# Nanobody recognition of a universal stress protein

Target, a universal stress protein from Pseudomonadota: MYKKILVAVDISEADVTQLALDAAVALAKVAQDAQLRLINVQPLVPVAFIDYIPPNFDEEMREATEKDLAGLRGKISYPAERVSSIVRFGAVYPEVLAEAEEWDADLIVVGSHRPTMATYLLGSNAKTIVRHAKCSVLVVRK

Starting nanobody, numbered sequentially along the chain: EVQLVESGGGVVQPGGSLRLSCVASRIDVSKNPMAWYRQTPGNQRDWLATILRGGTTFYADSVKGRFTVSRDNAKNTVYLQMNSLRPEDTALYYCRDDYYEYWGQGTLVTVSS

Predicted complex (target, then binder):
Amino acid sequence: MYKKILVAVDISEADVTQLALDAAVALAKVAQDAQLRLINVQPLVPVAFIDYIPPNFDEEMREATEKDLAGLRGKISYPAERVSSIVRFGAVYPEVLAEAEEWDADLIVVGSHRPTMATYLLGSNAKTIVRHAKCSVLVVRK
Amino acid sequence: EVQLVESGGGVVQPGGSLRLSCVASRIDVSKNPMAWYRQTPGNQRDWLATILRGGTTFYADSVKGRFTVSRDNAKNTVYLQMNSLRPEDTALYYCRDDYYEYWGQGTLVTVSS
């Protein structure tokens, strides 16, 4: 049974996020004492554009993202003491993989977007996560 | 101090509709995740719907397709439109700011023949 489940969430995609969270919660309930961690990865501003944005942009994005993750935690029907969240900055699959290793996750749950984009993303981001993860990966599709 | 004041509850027949309002003070509903919950006597509060700061919405399976959460940022108000009401929807309905964890006082909805 999975005990430490890392869920990669896309805050802008309600249906895919809901599917990923529902799957993760269902698996966590099977183990009865599993830990859930939600991760959202925000892009870094390319160096070429850094002079065009406010100096505190990354901290504002972190705070806004943390608020949205709190909203996602609030909807989860699972003991709050076993649910955590984290915001990381960078490319999606390297940061998800890094968090999985640092937190010692035994399952990564990732969602796919629209069928066409999901096929494309599966060929790039999800494929890379599956190939490089040191733990099980569940890809949920709409 | 932060206040969330729910209104719009009342008695309605099965199949009817109600719109609940949650007027906020001293927080900005456009910048926080806002949610609706309900509670029946002797039970824990059940999550119903969430609207995130960016406008993305989520619904519990029990209300999906019947309830709609929205907000009016100019009025600092969050709404819950409830359609096709059933007797099992009878409960005390609460608005919540999920980030700061503030609760409103609740508004009673009764669905009965």

All structures and outcomes described here were computational predictions, not measurements.

## 1. K31->Q and R53->K

Computed against the starting design, K31->Q with R53->K was strongly negative for binding. In CDR1, K31 had only grazed target K67, whereas R53 in CDR2 had formed a salt bridge with target D68 and a hydrogen bond to the backbone of target A64. Lysine may have been unable to serve both partners, but the mutant could not be placed reliably. The starting design remained the current lead.

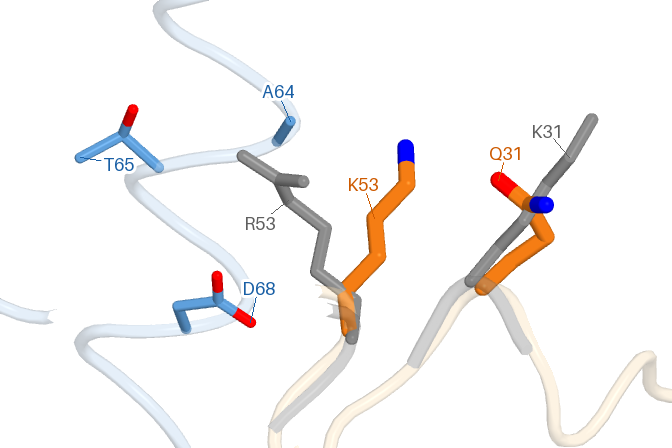
R53->K and K31->Q with target A64, T65 and D68; old side chains are gray, new ones orange and target residues blue. These views use one predicted model apiece and draw its polar contacts as dashes; the text follows the consensus of the predictions, so the two can differ.

## 2. P33->L and L52->V

P33->L with L52->V made predicted binding much weaker. P33 in CDR1 and L52 in CDR2 had met over G71 of a target helix, also touching target K67 and D68, respectively. Glycine allows a close approach, so reshaping this pair may have spoiled a snug fit. No dependable complex emerged.

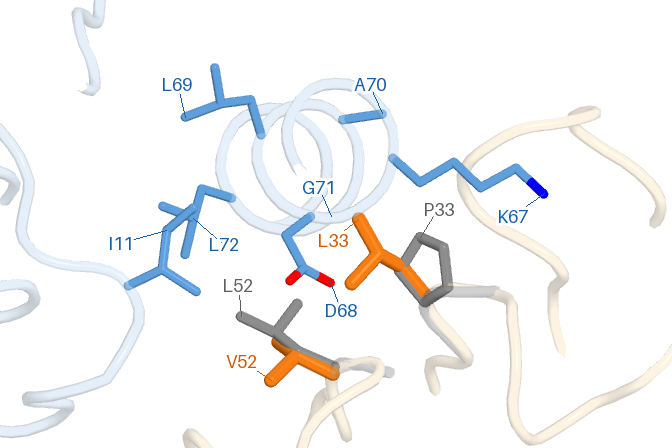
L52->V and P33->L, overlaid on the lead's pose near target K67, D68 and G71.

## 3. L52->D and D98->E

In the L52->D, D98->E mutant, predicted recognition was far poorer, with no clear binding mode. Both L52 and the CDR3 residue D98 had rested against target G71. Aspartate at 52 plausibly exchanged nonpolar packing for repulsion from target D68, although the longer glutamate could also have contributed.

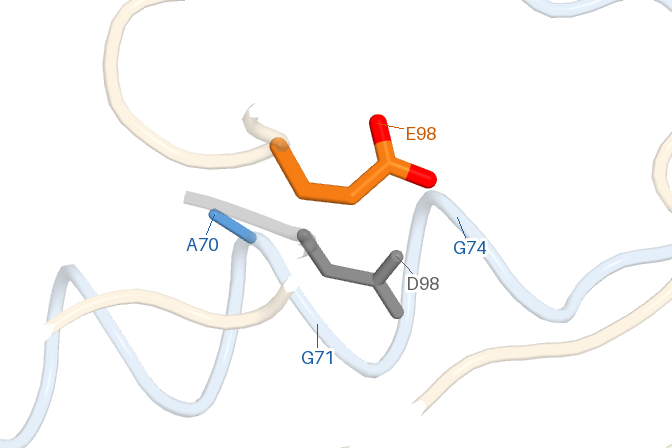
D98->E with target A70, G71 and G74.

## 4. L52->T and T57->E

Modelled against the current lead, L52->T with T57->E was strongly unfavorable and left the orientation uncertain. T57 in CDR2 had scarcely reached target A14, so the likelier cause was the smaller, more polar threonine at 52, facing target D68 and G71.

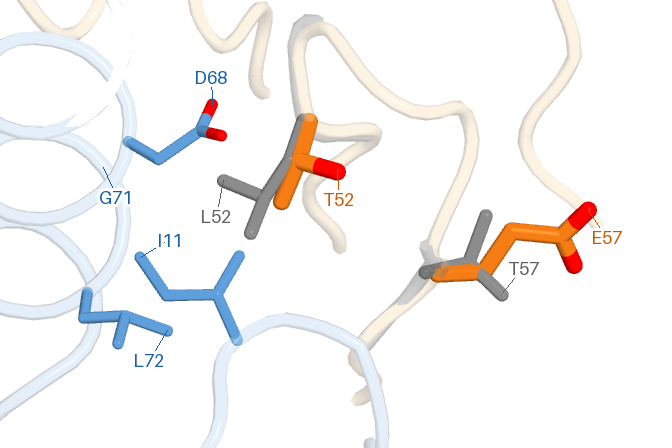
L52->T and T57->E, overlaid on the lead's pose near target I11, D68, G71 and L72.

## 5. P33->M and Y99->F

P33->M with Y99->F was predicted to weaken binding greatly. Y99 in CDR3 had lain against target K67 and A70. Phenylalanine kept its ring without the hydroxyl, while methionine removed proline's rigidity beside target G71. Without a reliable complex, the cause remained open.

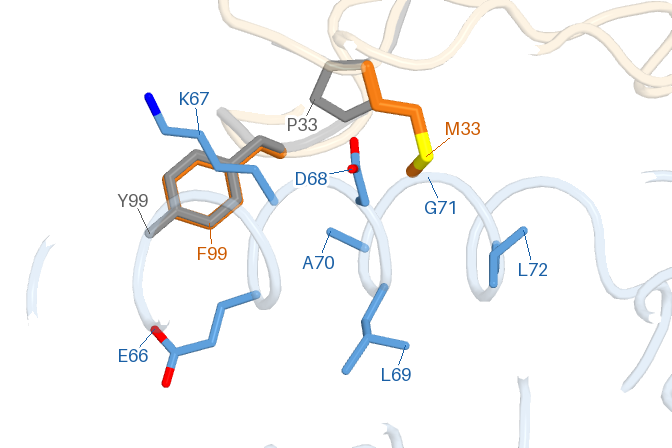
Y99->F and P33->M, overlaid on the lead's pose along target E66 to L72.

## 6. N32->R, P33->V and G54->R

With N32->R, P33->V and G54->R, modelled recognition fell sharply and no convincing arrangement was found. N32 had hydrogen-bonded to target K67, which P33 also touched; G54 in CDR2 had no lasting partner. An arginine near that lysine may have been repelled, compounding the loss of proline.

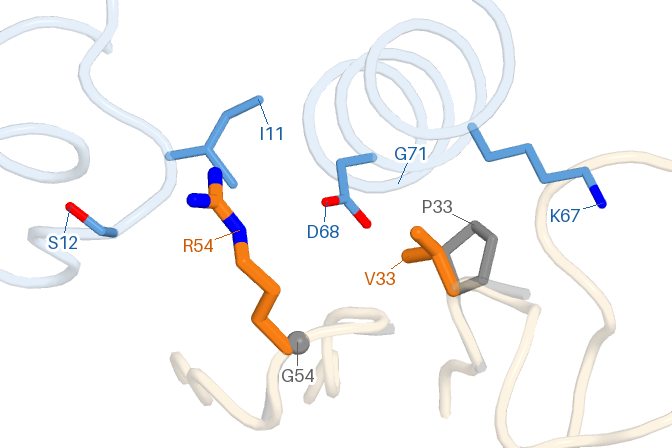
G54->R and P33->V, overlaid on the lead's pose near target I11, S12, K67 and G71.

## 7. P33->Y, L52->R and R53->M

The computed effect of P33->Y, L52->R and R53->M was strongly negative, and the binding geometry was unresolved. Larger side chains probably crowded target G71, and methionine could not reproduce the salt bridge from R53 to target D68.

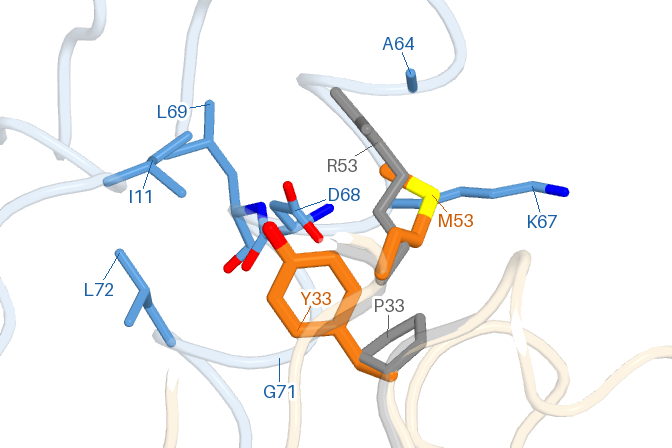
R53->M and P33->Y, overlaid on the lead's pose near target A64, K67, D68 and G71.

## 8. T56->V and Y59->L

T56->V with Y59->L, both in CDR2, left predicted binding about the same. Valine lost threonine's hydrogen bond to the backbone of target I11 but lay against target S12 and A14. Leucine gave up a marginal contact with target Q18, while binder T50 reached target G71. Added packing may have offset the lost bond. Neither substitution was kept.

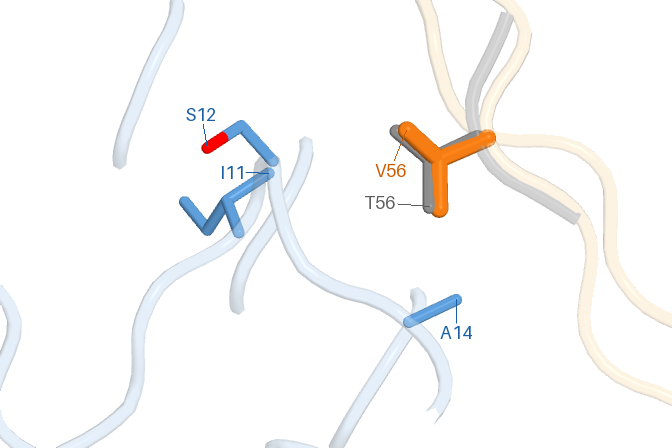
T56->V with target I11, S12 and A14.

## 9. K31->D and N32->S

In the K31->D, N32->S mutant, predicted recognition was better. Where K31 had brushed the like-charged target K67, D31 formed a salt bridge and a hydrogen bond through its own backbone. This charge match apparently outweighed the losses: S32 made no persistent contact, and binder R53 lost its salt bridge to target D68 and its bond to the target A64 backbone. The mutant became the current lead.

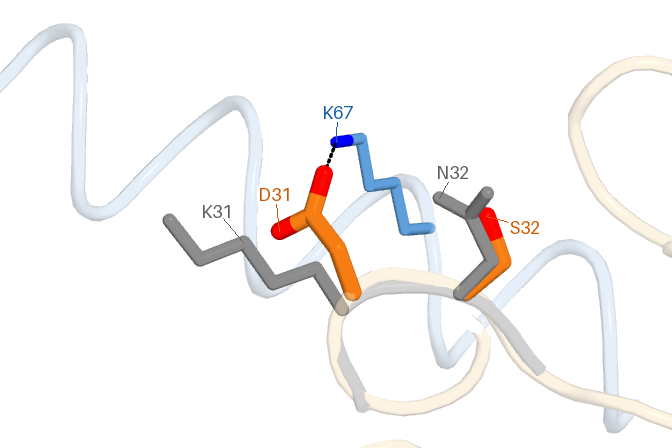
K31->D and N32->S with target K67.

## 10. L52->Y, R53->P and Y99->W

Computed against the new lead, L52->Y, R53->P and Y99->W were strongly negative for binding, yielding no trustworthy placement. Proline lacks the amide hydrogen with which the R53 backbone had probably bonded target D68. The larger rings may also have fitted poorly, at 52 against target G71 and at 99 against target E66, K67 and A70.

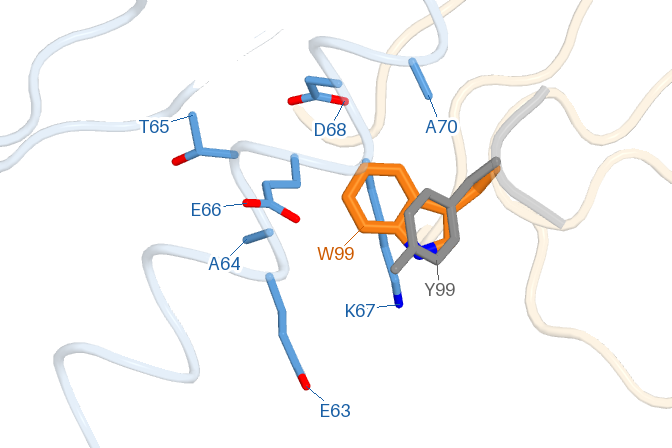
Y99->W, overlaid on the lead's pose near target E66, K67 and A70.

## 11. D31->R, L52->T and F58->Y

D31->R, L52->T and F58->Y made modelled binding much weaker, and the complex was poorly defined. Arginine restored a positive charge opposite target K67, and threonine again replaced the leucine over target G71. Either could have masked the effect at CDR2 position 58, where phenylalanine had contacted target A14, T17, L72 and K75.

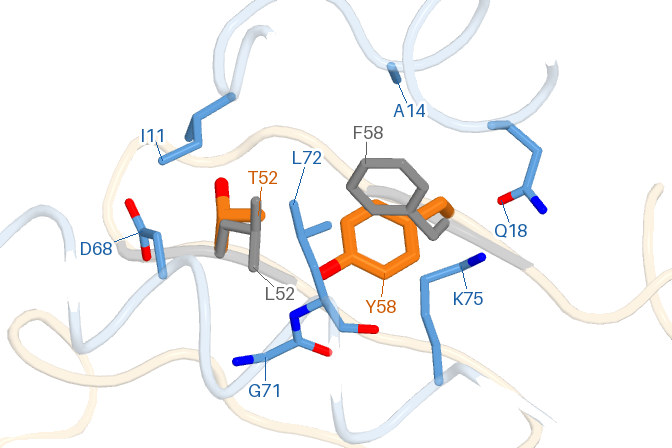
F58->Y and L52->T, overlaid on the lead's pose near target A14, G71, L72 and K75.

## 12. G54->I, T56->E and F58->Y

In the G54->I, T56->E, F58->Y mutant, predicted recognition improved. G54 had only skimmed target D68; I54 bonded to it through the binder backbone and covered target loop residues I11 and S12. E56 touched target S12 and A14, hydrogen-bonding to the backbone of A14 instead of I11. Y58 kept the ring's packing and took over the bond to target I11, presumably through its hydroxyl.

Binder R53 also regained its bond to target A64, and the binder Y59 backbone bonded to target Q18. All three substitutions entered the current lead, their separate contributions unknown.

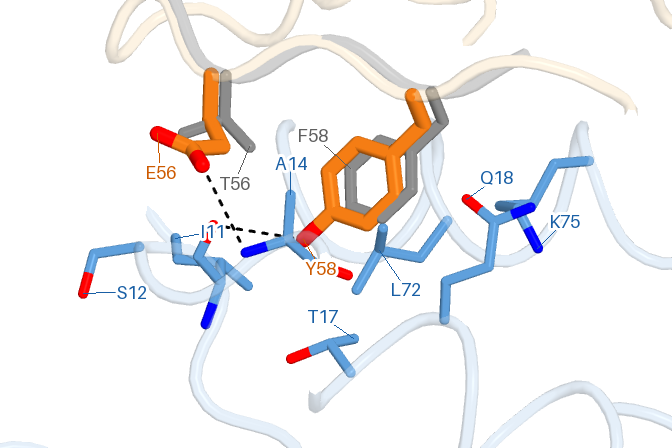
F58->Y and T56->E with target I11, S12, A14, T17, L72 and K75.

## 13. I54->G and Y58->F

Computed against that lead, the reversions I54->G and Y58->F were strongly negative. Glycine lost the packing against target I11 and S12 and the bond to target D68. Phenylalanine still packed but no longer bonded to target I11. Binder E56, though unchanged, lost hold of target A14, suggesting that it depended on I54, Y58 or both.

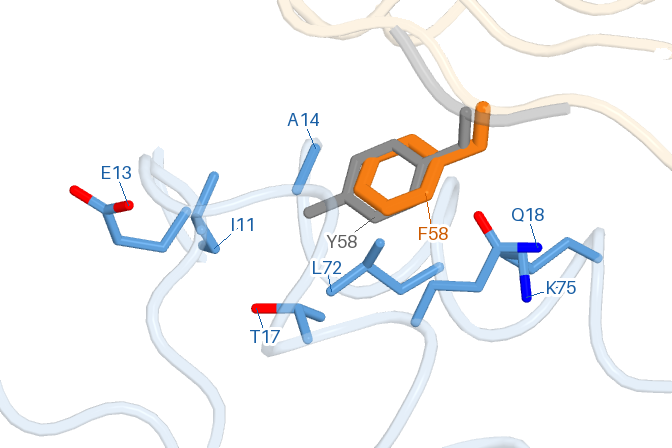
Y58->F with target I11, A14, T17, Q18, L72 and K75.

## 14. P33->R, Y58->V and Y100->L

P33->R, Y58->V and Y100->L made predicted binding far weaker, with no credible docking arrangement. Y100 in CDR3 had hardly touched target K67. More probable causes were a bulky cation at 33 beside that lysine, and a valine at 58 too short to span target I11 and K75.

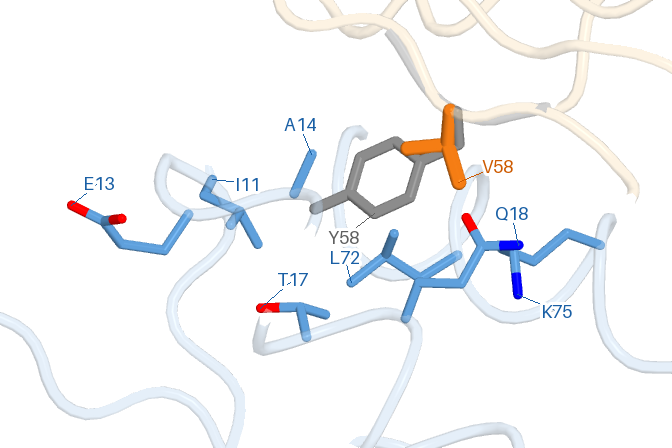
Y58->V, overlaid on the lead's pose near target I11, A14, L72 and K75.

## 15. I54->M, Y58->N and Y100->F

In the I54->M, Y58->N, Y100->F mutant, modelled recognition was much poorer and the binder's position uncertain. The change at 100 was conservative and peripheral. Asparagine, however, probably could not replace the ring lying between the target helices, and flexible methionine may have suited target I11 and S12 less well than isoleucine.

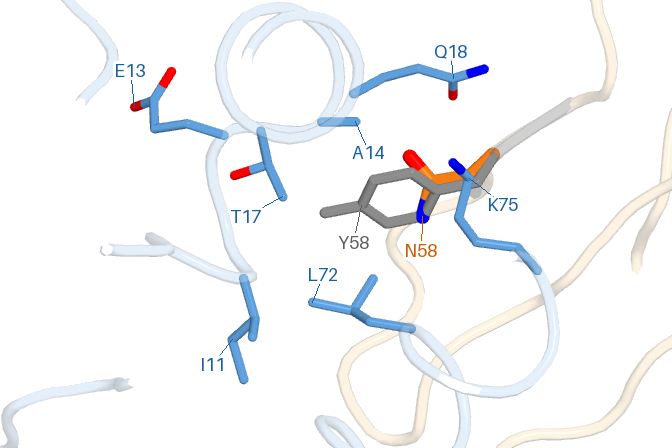
Y58->N, overlaid on the lead's pose near target I11, A14, T17 and L72.

## 16. I54->R, E56->T and Y99->R

The computed effect of I54->R, E56->T and Y99->R was strongly negative. The old side chains had engaged the target around S12 and K67, but the mutant bound differently in the model: R54 paired with target D104, T56 hydrogen-bonded to target E101, and R99 grazed target R88. The added positive charge may have favored this acidic patch over the original site.

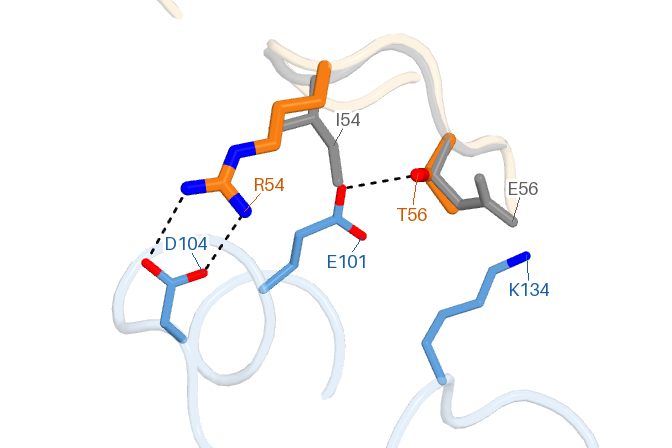
E56->T and I54->R with target E101, D104 and K134, the earlier binder overlaid on the mutant's pose.

## What the predictions favored

The best design was mutant 12, carrying K31->D, N32->S, G54->I, T56->E and F58->Y. Its predicted binding was far better than that of the starting design, with moderate confidence in the modelled interface.

Final sequence: EVQLVESGGGVVQPGGSLRLSCVASRIDVSDSPMAWYRQTPGNQRDWLATILRIGETYYADSVKGRFTVSRDNAKNTVYLQMNSLRPEDTALYYCRDDYYEYWGQGTLVTVSS

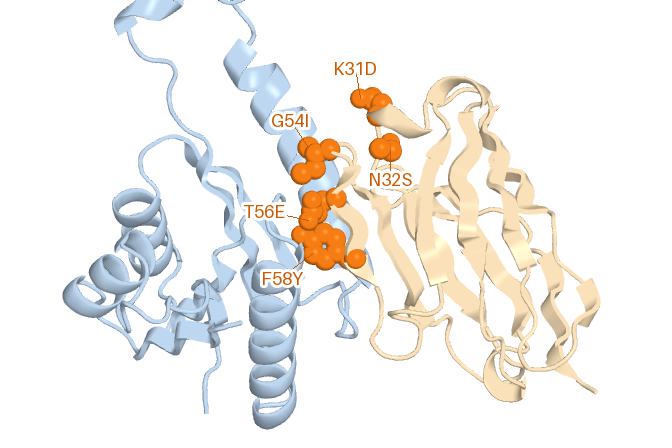
The final complex, with the target pale blue, the binder pale orange and side chains that differ from the start as orange spheres.

Along the target helix from A64 to K75, the predictions favored keeping binder P33, L52 and D98 against target G71, binder R53 beside target A64 and D68, and binder Y99 over target E66, K67 and A70. Framework Y37 and W47 held target G74 and K75. Aspartate at binder position 31, together with serine at 32, suited target K67, although only the D31 backbone bond persisted in the final model.

Around target I11 to A14, the favored binder combination was a branched nonpolar residue at 54, glutamate at 56 and tyrosine at 58, supplying both packing and hydrogen bonds to the target backbone.

The predictions argued against replacing binder P33, L52, R53 or Y99, removing the ring at 58, or adding positive charge near target K67. These cautions remained inferences, because every such substitution was tested alongside others.